The target is a tail fiber assembly protein from the Rhizobium/Agrobacterium group.

Target sequence: MKSALVKNGAIDTISFEPQKKPWIDVADDVFAGFVKDGTGWKAPPSEPVAVDDYQHAIQRLVDEKASARRYNSGDALASYVASTVPAWKAEAEAFVAWRDAVWQYAYAELAKVQAEARDQPSIADFLLELPEIVWPNS

Starting minibinder sequence: MDLLAGMSNDARAFYRRAEEYFDRGFGAGGEENRRKFDRVLRVAREFLSPRDRELFERAVAYREALAQ

Structure prediction before any mutation:
Amino acid sequence: MKSALVKNGAIDTISFEPQKKPWIDVADDVFAGFVKDGTGWKAPPSEPVAVDDYQHAIQRLVDEKASARRYNSGDALASYVASTVPAWKAEAEAFVAWRDAVWQYAYAELAKVQAEARDQPSIADFLLELPEIVWPNS
Amino acid sequence: MDLLAGMSNDARAFYRRAEEYFDRGFGAGGEENRRKFDRVLRVAREFLSPRDRELFERAVAYREALAQ
Repeated sequence: MKSALVKNGAIDTISFEPQKKPWIDVADDVFAGFVKDGTGWKAPPSEPVAVDDYQHAIQRLVDEKASARRYNSGDALASYVASTVPAWKAEAEAFVAWRDAVWQYAYAELAKVQAEARDQPSIADFLLELPEIVWPNS
Repeated sequence: MDLLAGMSNDARAFYRRAEEYFDRGFGAGGEENRRKFDRVLRVAREFLSPRDRELFERAVAYREALAQ
């Protein structure tokens, strides 16, 4: 059990220390942001998320991977698949393969959501499902 | 004190996953939880804006300190 302050029908603040009124006791699986559900608490509804929002989030992560390796962008890194410098070519090939796997996964999962074969995930949960890149010299 | 105050919904979602795996524990039999926790931190740090990342990092650090 832990203590919580409620504000506007939702869990506002969590404390692991015993507290006095108006704090209430809540189960260990109740977190800030949860809303009242009968006599208990549930996660709030996810905000509506458009397909474009997933696409933009994926593209941002893809570009950040390239920037972390000091390339200007994902497109800049991908252009080195034709490089005569073996190290740049190797990184570009790994990146392109990974980027393709990411988008293939994303469209496959979109098809499942559309077929009602899975629930629509949050942006964060979806990004956590994506395949991870393995760099040739990491 | 609201640990999550000012976070975007994305930052809150990453934090809830990090907290979930942290609370399940990293001891014997918890290696998968450790890997998942580390992945959440890595992805969140790469994806989140500088402001959201700062708030996320502060929240994770506070939660880790409570477990000391």

All structures and outcomes here come from computation, and none has been measured in an assay.

## Trial 1: G6->A

Under G6->A, the predicted affinity of the binder barely moves. Neither glycine nor alanine at this loop position keeps steady contact with the target, so the added methyl group seems to have little to do. The starting design remains the parent.

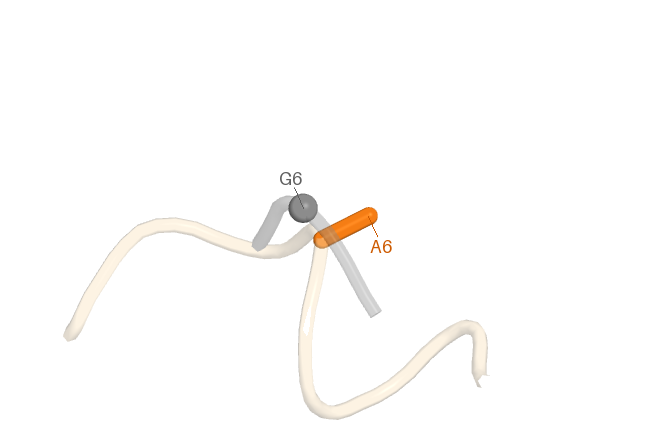
G6->A, with the old binder laid onto the new pose and no target residue near enough to draw; close-ups show old side chains in gray, new ones in orange and target residues in blue. The close-ups each come from a single predicted structure, whose polar contacts are dashed; only those that persist from model to model count as bonds in the text.

## Trial 2: A13->E/D23->L

For the A13->E/D23->L variant, predicted affinity rises relative to the parent. Both positions lie in helix 1. Binder A13 only grazes target S122 and A124, whereas the longer glutamate rests against S122. Binder D23 hardly reaches target F31, but leucine settles against I14, F16 and F31, and binder F26 also gains contact with F16.

Leucine plausibly suits this hydrophobic patch better than a carboxylate, which is costly to strip of water. The two mutations arrive together, however, so neither can take the credit alone. Both are carried forward.

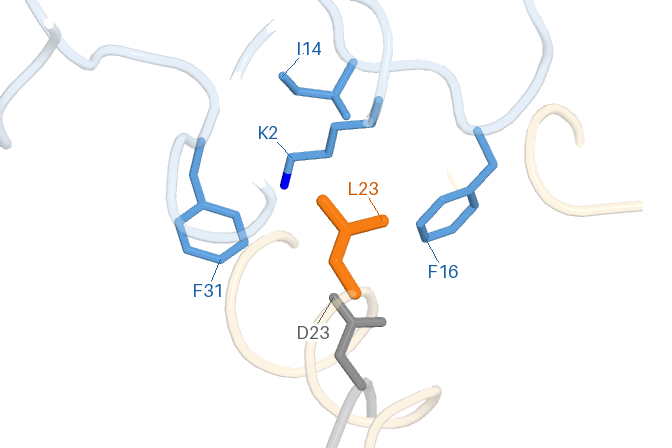
D23->L, with target K2, I14, F16 and F31.

## Trial 3: F47->A

Consider F47->A. Predicted affinity is sharply lowered relative to the parent. Binder F47, in helix 2, lies against target A57, R60, I123 and L127 and makes a backbone hydrogen bond to R60. Alanine merely brushes R60, L61 and L127. The pose shifts, and although binder V43 gains contact with target L127, binder N9 and E13 lose their partners. The ring appears to be an anchor, filling a space that a methyl group cannot. The parent keeps F47.

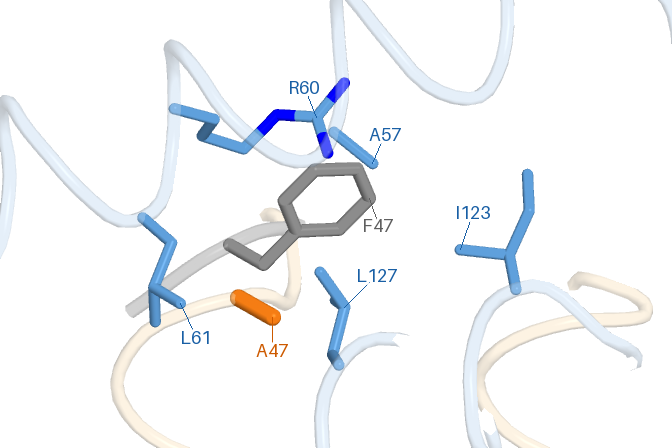
F47->A, with target A57, R60, L61, I123 and L127.

## Trial 4: M1->I/F14->V

Predicted affinity after M1->I/F14->V stands far below that of the parent. Binder M1, in the opening loop, is in only glancing contact with target K7 and D12, while F14 in helix 1 sits against target A124, L127 and L128. The variant has no reliable pose from which to read new contacts. Valine is shorter than phenylalanine and less suited to a helix, making it the likelier cause, but this pair cannot establish that. Neither mutation is kept.

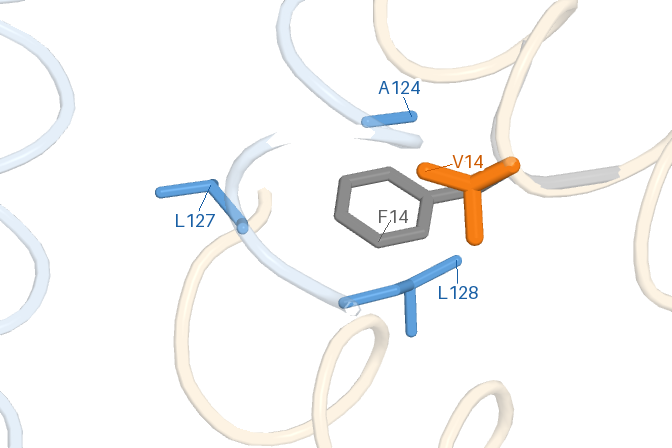
F14->V, with the variant laid onto the earlier design's pose, beside target A124, L127 and L128.

## Trial 5: F14->H

The F14->H change is predicted to hurt binding severely. This time binder F14 changes alone, and again the complex cannot be modelled with confidence. Histidine keeps a flat ring, but a smaller, polar one. The nonpolar surface of target A124, L127 and L128 probably calls for both the bulk and the hydrophobicity of phenylalanine. F14 stays.

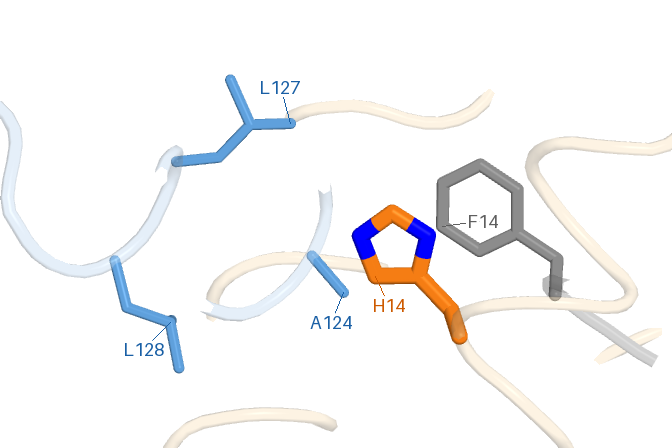
F14->H, with target A124, L127 and L128.

## Trial 6: D10->I/R17->Y

Under D10->I/R17->Y, predicted affinity moves steeply downward. In helix 1 of the parent, D10 touches target I123, and R17 lies against target L128 while forming a salt bridge with D125. No dependable pose emerges for the variant. Tyrosine cannot supply the positive charge for that bridge, but the isoleucine may also contribute to the loss. Both mutations are dropped.

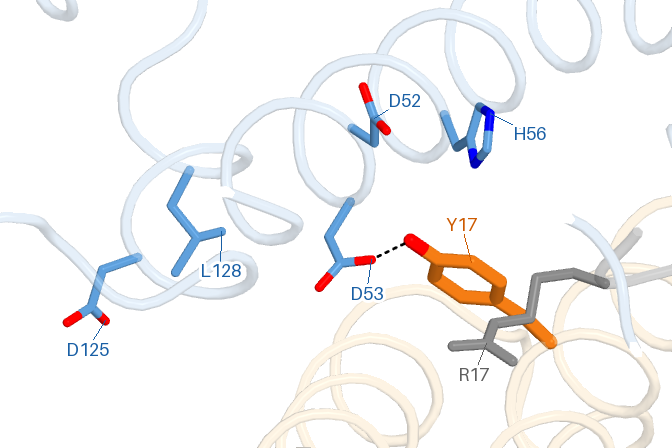
R17->Y, with target D52, D53, H56, D125 and L128.

## Trial 7: E13->I

For the E13->I variant, predicted affinity falls below the parent's. Binder E13 contacts target S122, whereas isoleucine leans on A124. As the pose shifts, binder D10 trades target I123 for A124, hydrogen bonding to its backbone, and binder N9 loses target E47. A flexible, polar side chain may fit beside the serine more easily than a branched, nonpolar one. E13 is retained.

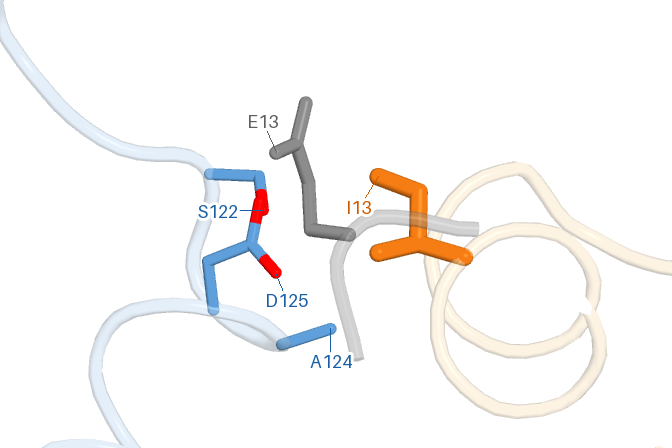
E13->I, with target S122, A124 and D125.

## Trial 8: E19->P

Consider E19->P. Relative to the parent, predicted affinity is greatly lowered. Binder E19 touches target A32 and hydrogen bonds to its backbone, while the proline variant finds no convincing placement. Proline cannot reproduce that bond, and it lacks the amide hydrogen that a helix needs, so it probably also distorts helix 1. The parent is unchanged.

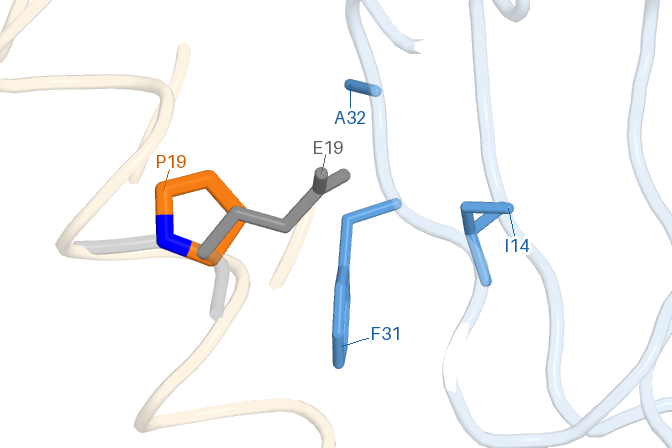
E19->P, with the variant laid onto the earlier design's pose, beside target I14, F31 and A32.

## Trial 9: R16->N

Predicted affinity after R16->N stands above that of the parent. Binder R16, in helix 1, only skims target A32 and P44. Asparagine nestles against target F31 and hydrogen bonds to the backbone of A32, suggesting that a short amide fits this target loop better than a long, charged side chain.

The pose also shifts. Binder M1 gains backbone hydrogen bonds to target S15 and E17, and binder D2 moves away from the like charge of target D12 to bond with T13. Binder E19 gives up its bond to A32, and N9 its contact with target E47. This variant becomes the parent.

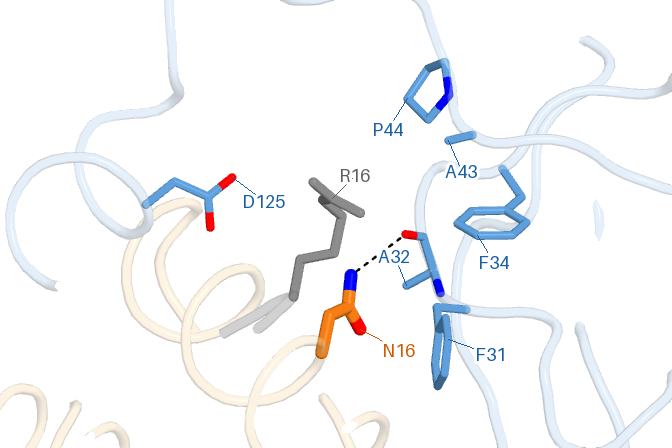
R16->N, with target F31, A32, F34, A43, P44 and D125.

## Trial 10: D2->E

The D2->E change is predicted to help binding. Binder D2, in the opening loop, touches and hydrogen bonds to target T13, yet glutamate makes no lasting contact, so local contacts do not explain the gain. In the shifted pose, binder M1 and L3 lose their backbone bonds to the target, while binder L4 meets target A32, N9 meets S46, and R12 meets P44. The benefit may come from this rearrangement. E2 is carried forward.

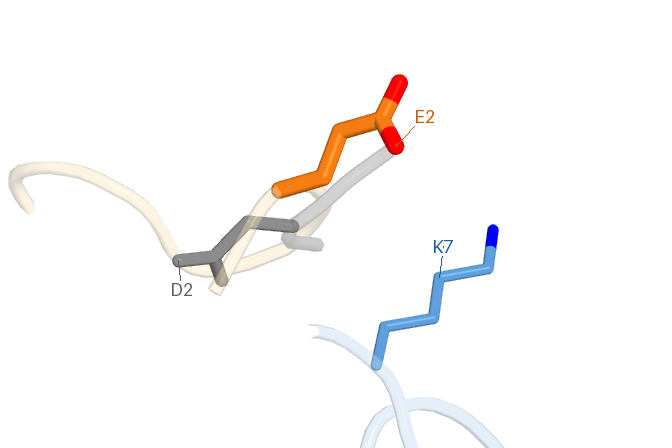
D2->E, with the old binder laid onto the new pose, beside target K7.

## Trial 11: L23->V

Under L23->V, predicted affinity moves downward. Binder L23 rests on target I14 and F16, whereas valine holds no steady contact. The pose shifts, separating binder N9, R12 and Y15 from target S46, P44 and A32, respectively. Valine is hydrophobic but one carbon shorter, so this position seems to need reach as well as nonpolar character. L23 stays.

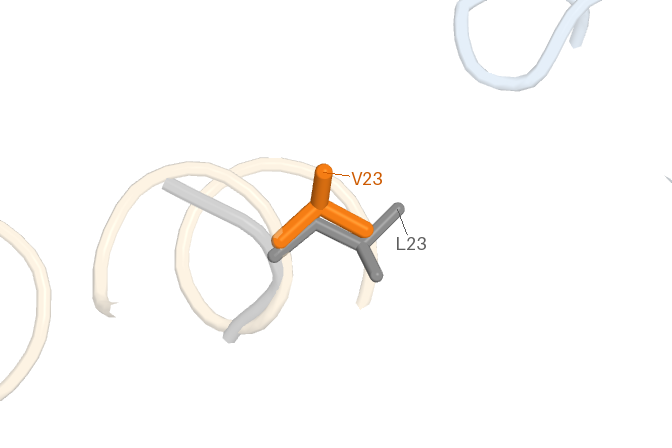
L23->V, with the old binder laid onto the new pose and no target residue near enough to draw.

## Trial 12: G25->A

For the G25->A variant, predicted affinity falls. Neither residue at this helix 1 position engages the target, so the effect is presumably indirect. Binder E20 gains target F31, but binder N9 loses target S46, R24 loses F16, and E19 loses its hydrogen bond to the backbone of I14. Alanine usually favors a helix, yet here its methyl group may disturb the neighboring residues. The parent keeps its glycine.

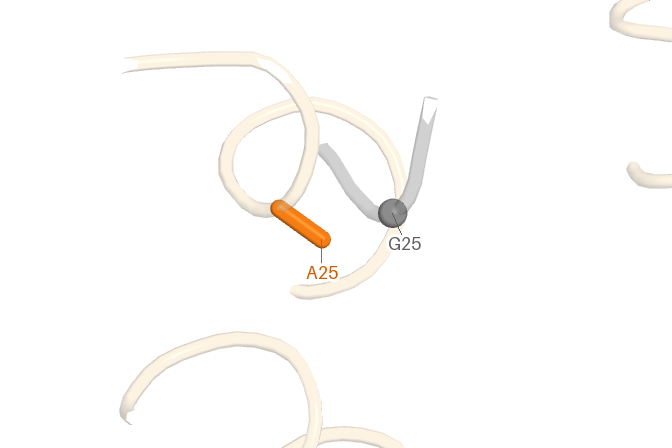
G25->A, with no target residue near enough to draw.

## Trial 13: L3->Y

Consider L3->Y. Predicted affinity is markedly lowered relative to the parent. Binder L3, in the opening loop, scarcely touches target D12, while tyrosine lies against target F16. Binder M1 and E2 also gain contacts, but the pose shifts and N9, R12 and Y15 lose theirs. The new aromatic pairing may come at the expense of how helix 1 sits. The mutation is discarded.

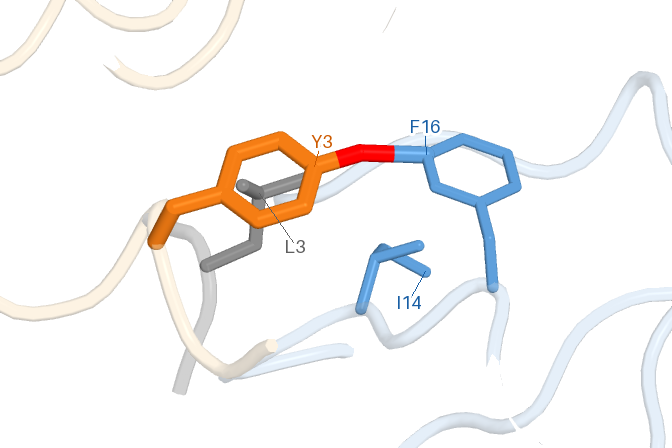
L3->Y, with the old binder laid onto the new pose, beside target I14 and F16.

## Trial 14: L4->K/F14->L

Predicted affinity after L4->K/F14->L stands far below that of the parent. In the opening loop, binder L4 contacts target A32, whereas lysine hydrogen bonds to target T13. Binder L14 still touches target A124 and L128, as F14 does. The pose shifts, and the loop gains backbone bonds to the target while binder N9, R12 and E13 lose contacts. Leucine may fill the phenylalanine's place incompletely, or lysine may redirect the loop; the two effects cannot be separated. Neither mutation is kept.

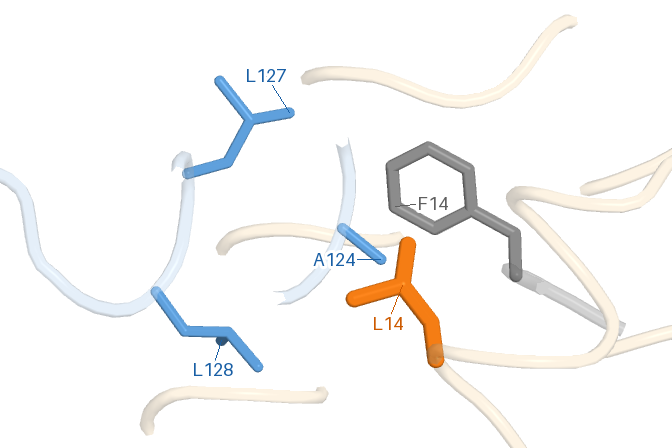
F14->L, with target A124, L127 and L128.

## Trial 15: G27->E

The G27->E change is predicted to hurt binding. This binder position, in the loop after helix 1, has no stable target contact before or after. The pose nonetheless shifts, with the binder's first residues gaining contacts and N9, R12 and Y15 losing them. Glycine may permit a turn that glutamate makes less readily. G27 remains.

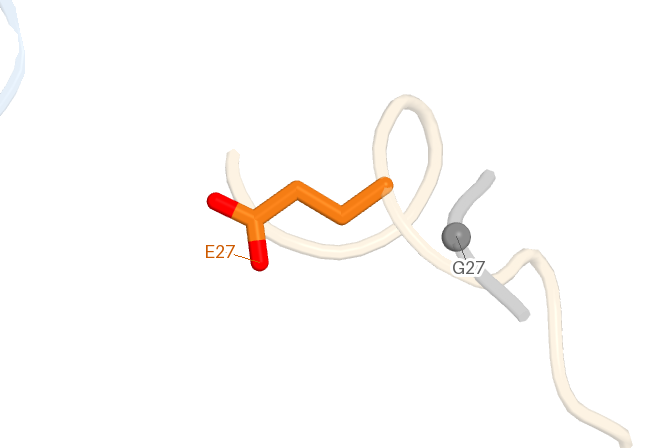
G27->E, with the old binder laid onto the new pose and no target residue near enough to draw.

## Trial 16: E2->R

Under E2->R, predicted affinity moves downward. Binder E2 has no steady partner, whereas arginine lies against target T13 and W23. Binder E19 and E20 gain target F31, but the shifted pose again costs the contacts of binder N9, R12 and Y15. Aspartate and arginine both touch T13 and both fare worse than glutamate, suggesting that direct contact from this position brings no net advantage. The parent keeps E2.

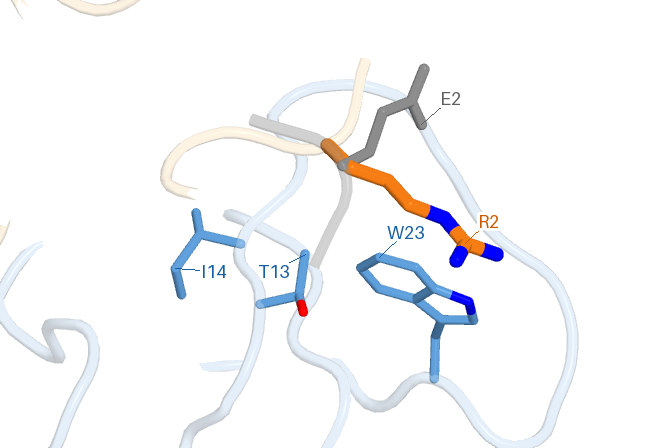
E2->R, with the old binder laid onto the new pose, beside target T13, I14 and W23.

## Trial 17: G27->E/Y62->R

For the G27->E/Y62->R variant, predicted affinity falls. Binder position 27 again stays clear of the target. Binder Y62, in helix 3, just grazes target K7, and arginine finds no steady partner. The pose shifts, bringing binder E19 and E20 against target F31 and detaching N9, R12 and Y15. Since G27->E is unfavorable by itself, the loss cannot be pinned on Y62->R. Neither is adopted.

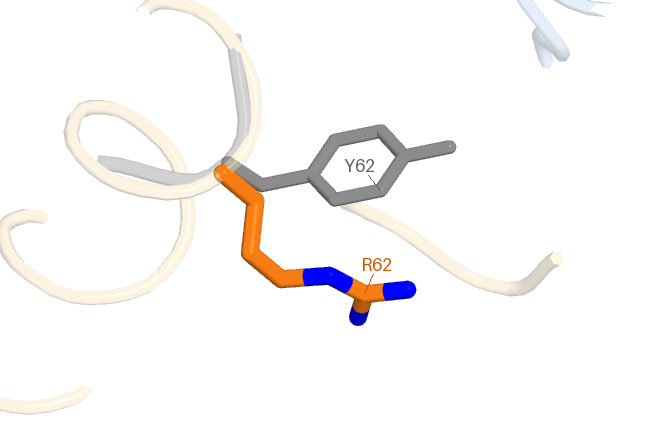
Y62->R, with the old binder laid onto the new pose and no target residue near enough to draw.

## The resulting design

The best design is the parent established in trial 10, carrying D2->E/A13->E/R16->N/D23->L. Its interface is modelled with confidence, and its predicted affinity is far above that of the starting design.

Final sequence: MELLAGMSNDAREFYNRAEEYFLRGFGAGGEENRRKFDRVLRVAREFLSPRDRELFERAVAYREALAQ

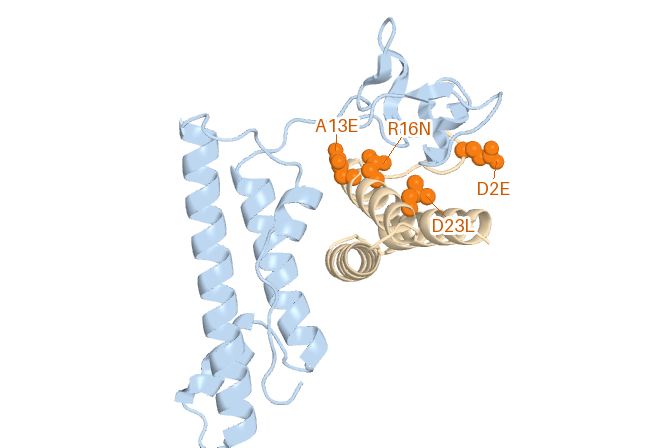
The whole final complex, with the target pale blue, the binder pale orange and the side chains that differ from the start as orange spheres.

## What the target asks of a binder

The predictions favor large hydrophobic anchors: binder F14 against target A124 and L128, and binder F47 among target A57, R60, I123 and L127. Binder V40 and V43 add nonpolar contact with target L128. Around this core, binder R17 pairs with target D125, R39 and R42 with E132, and E46 with K65, although no trial isolates these salt bridges.

Along helix 1, the predictions favor leucine at binder position 23 to reach target I14 and F16, and asparagine at 16 to bond with the backbone of target A32. Glutamate is preferred to isoleucine at 13, despite the like charge of target D125 nearby. It is also the best residue tried at position 2, where it makes no steady contact.

The predictions disfavor smaller or more polar anchors, proline within helix 1, and the replacements tried for binder G25 and G27. They also warn against pursuing extra contacts from the opening loop, as with tyrosine at 3 or arginine at 2, when those coincide with helix 1 losing its hold on target A32, P44 and S46.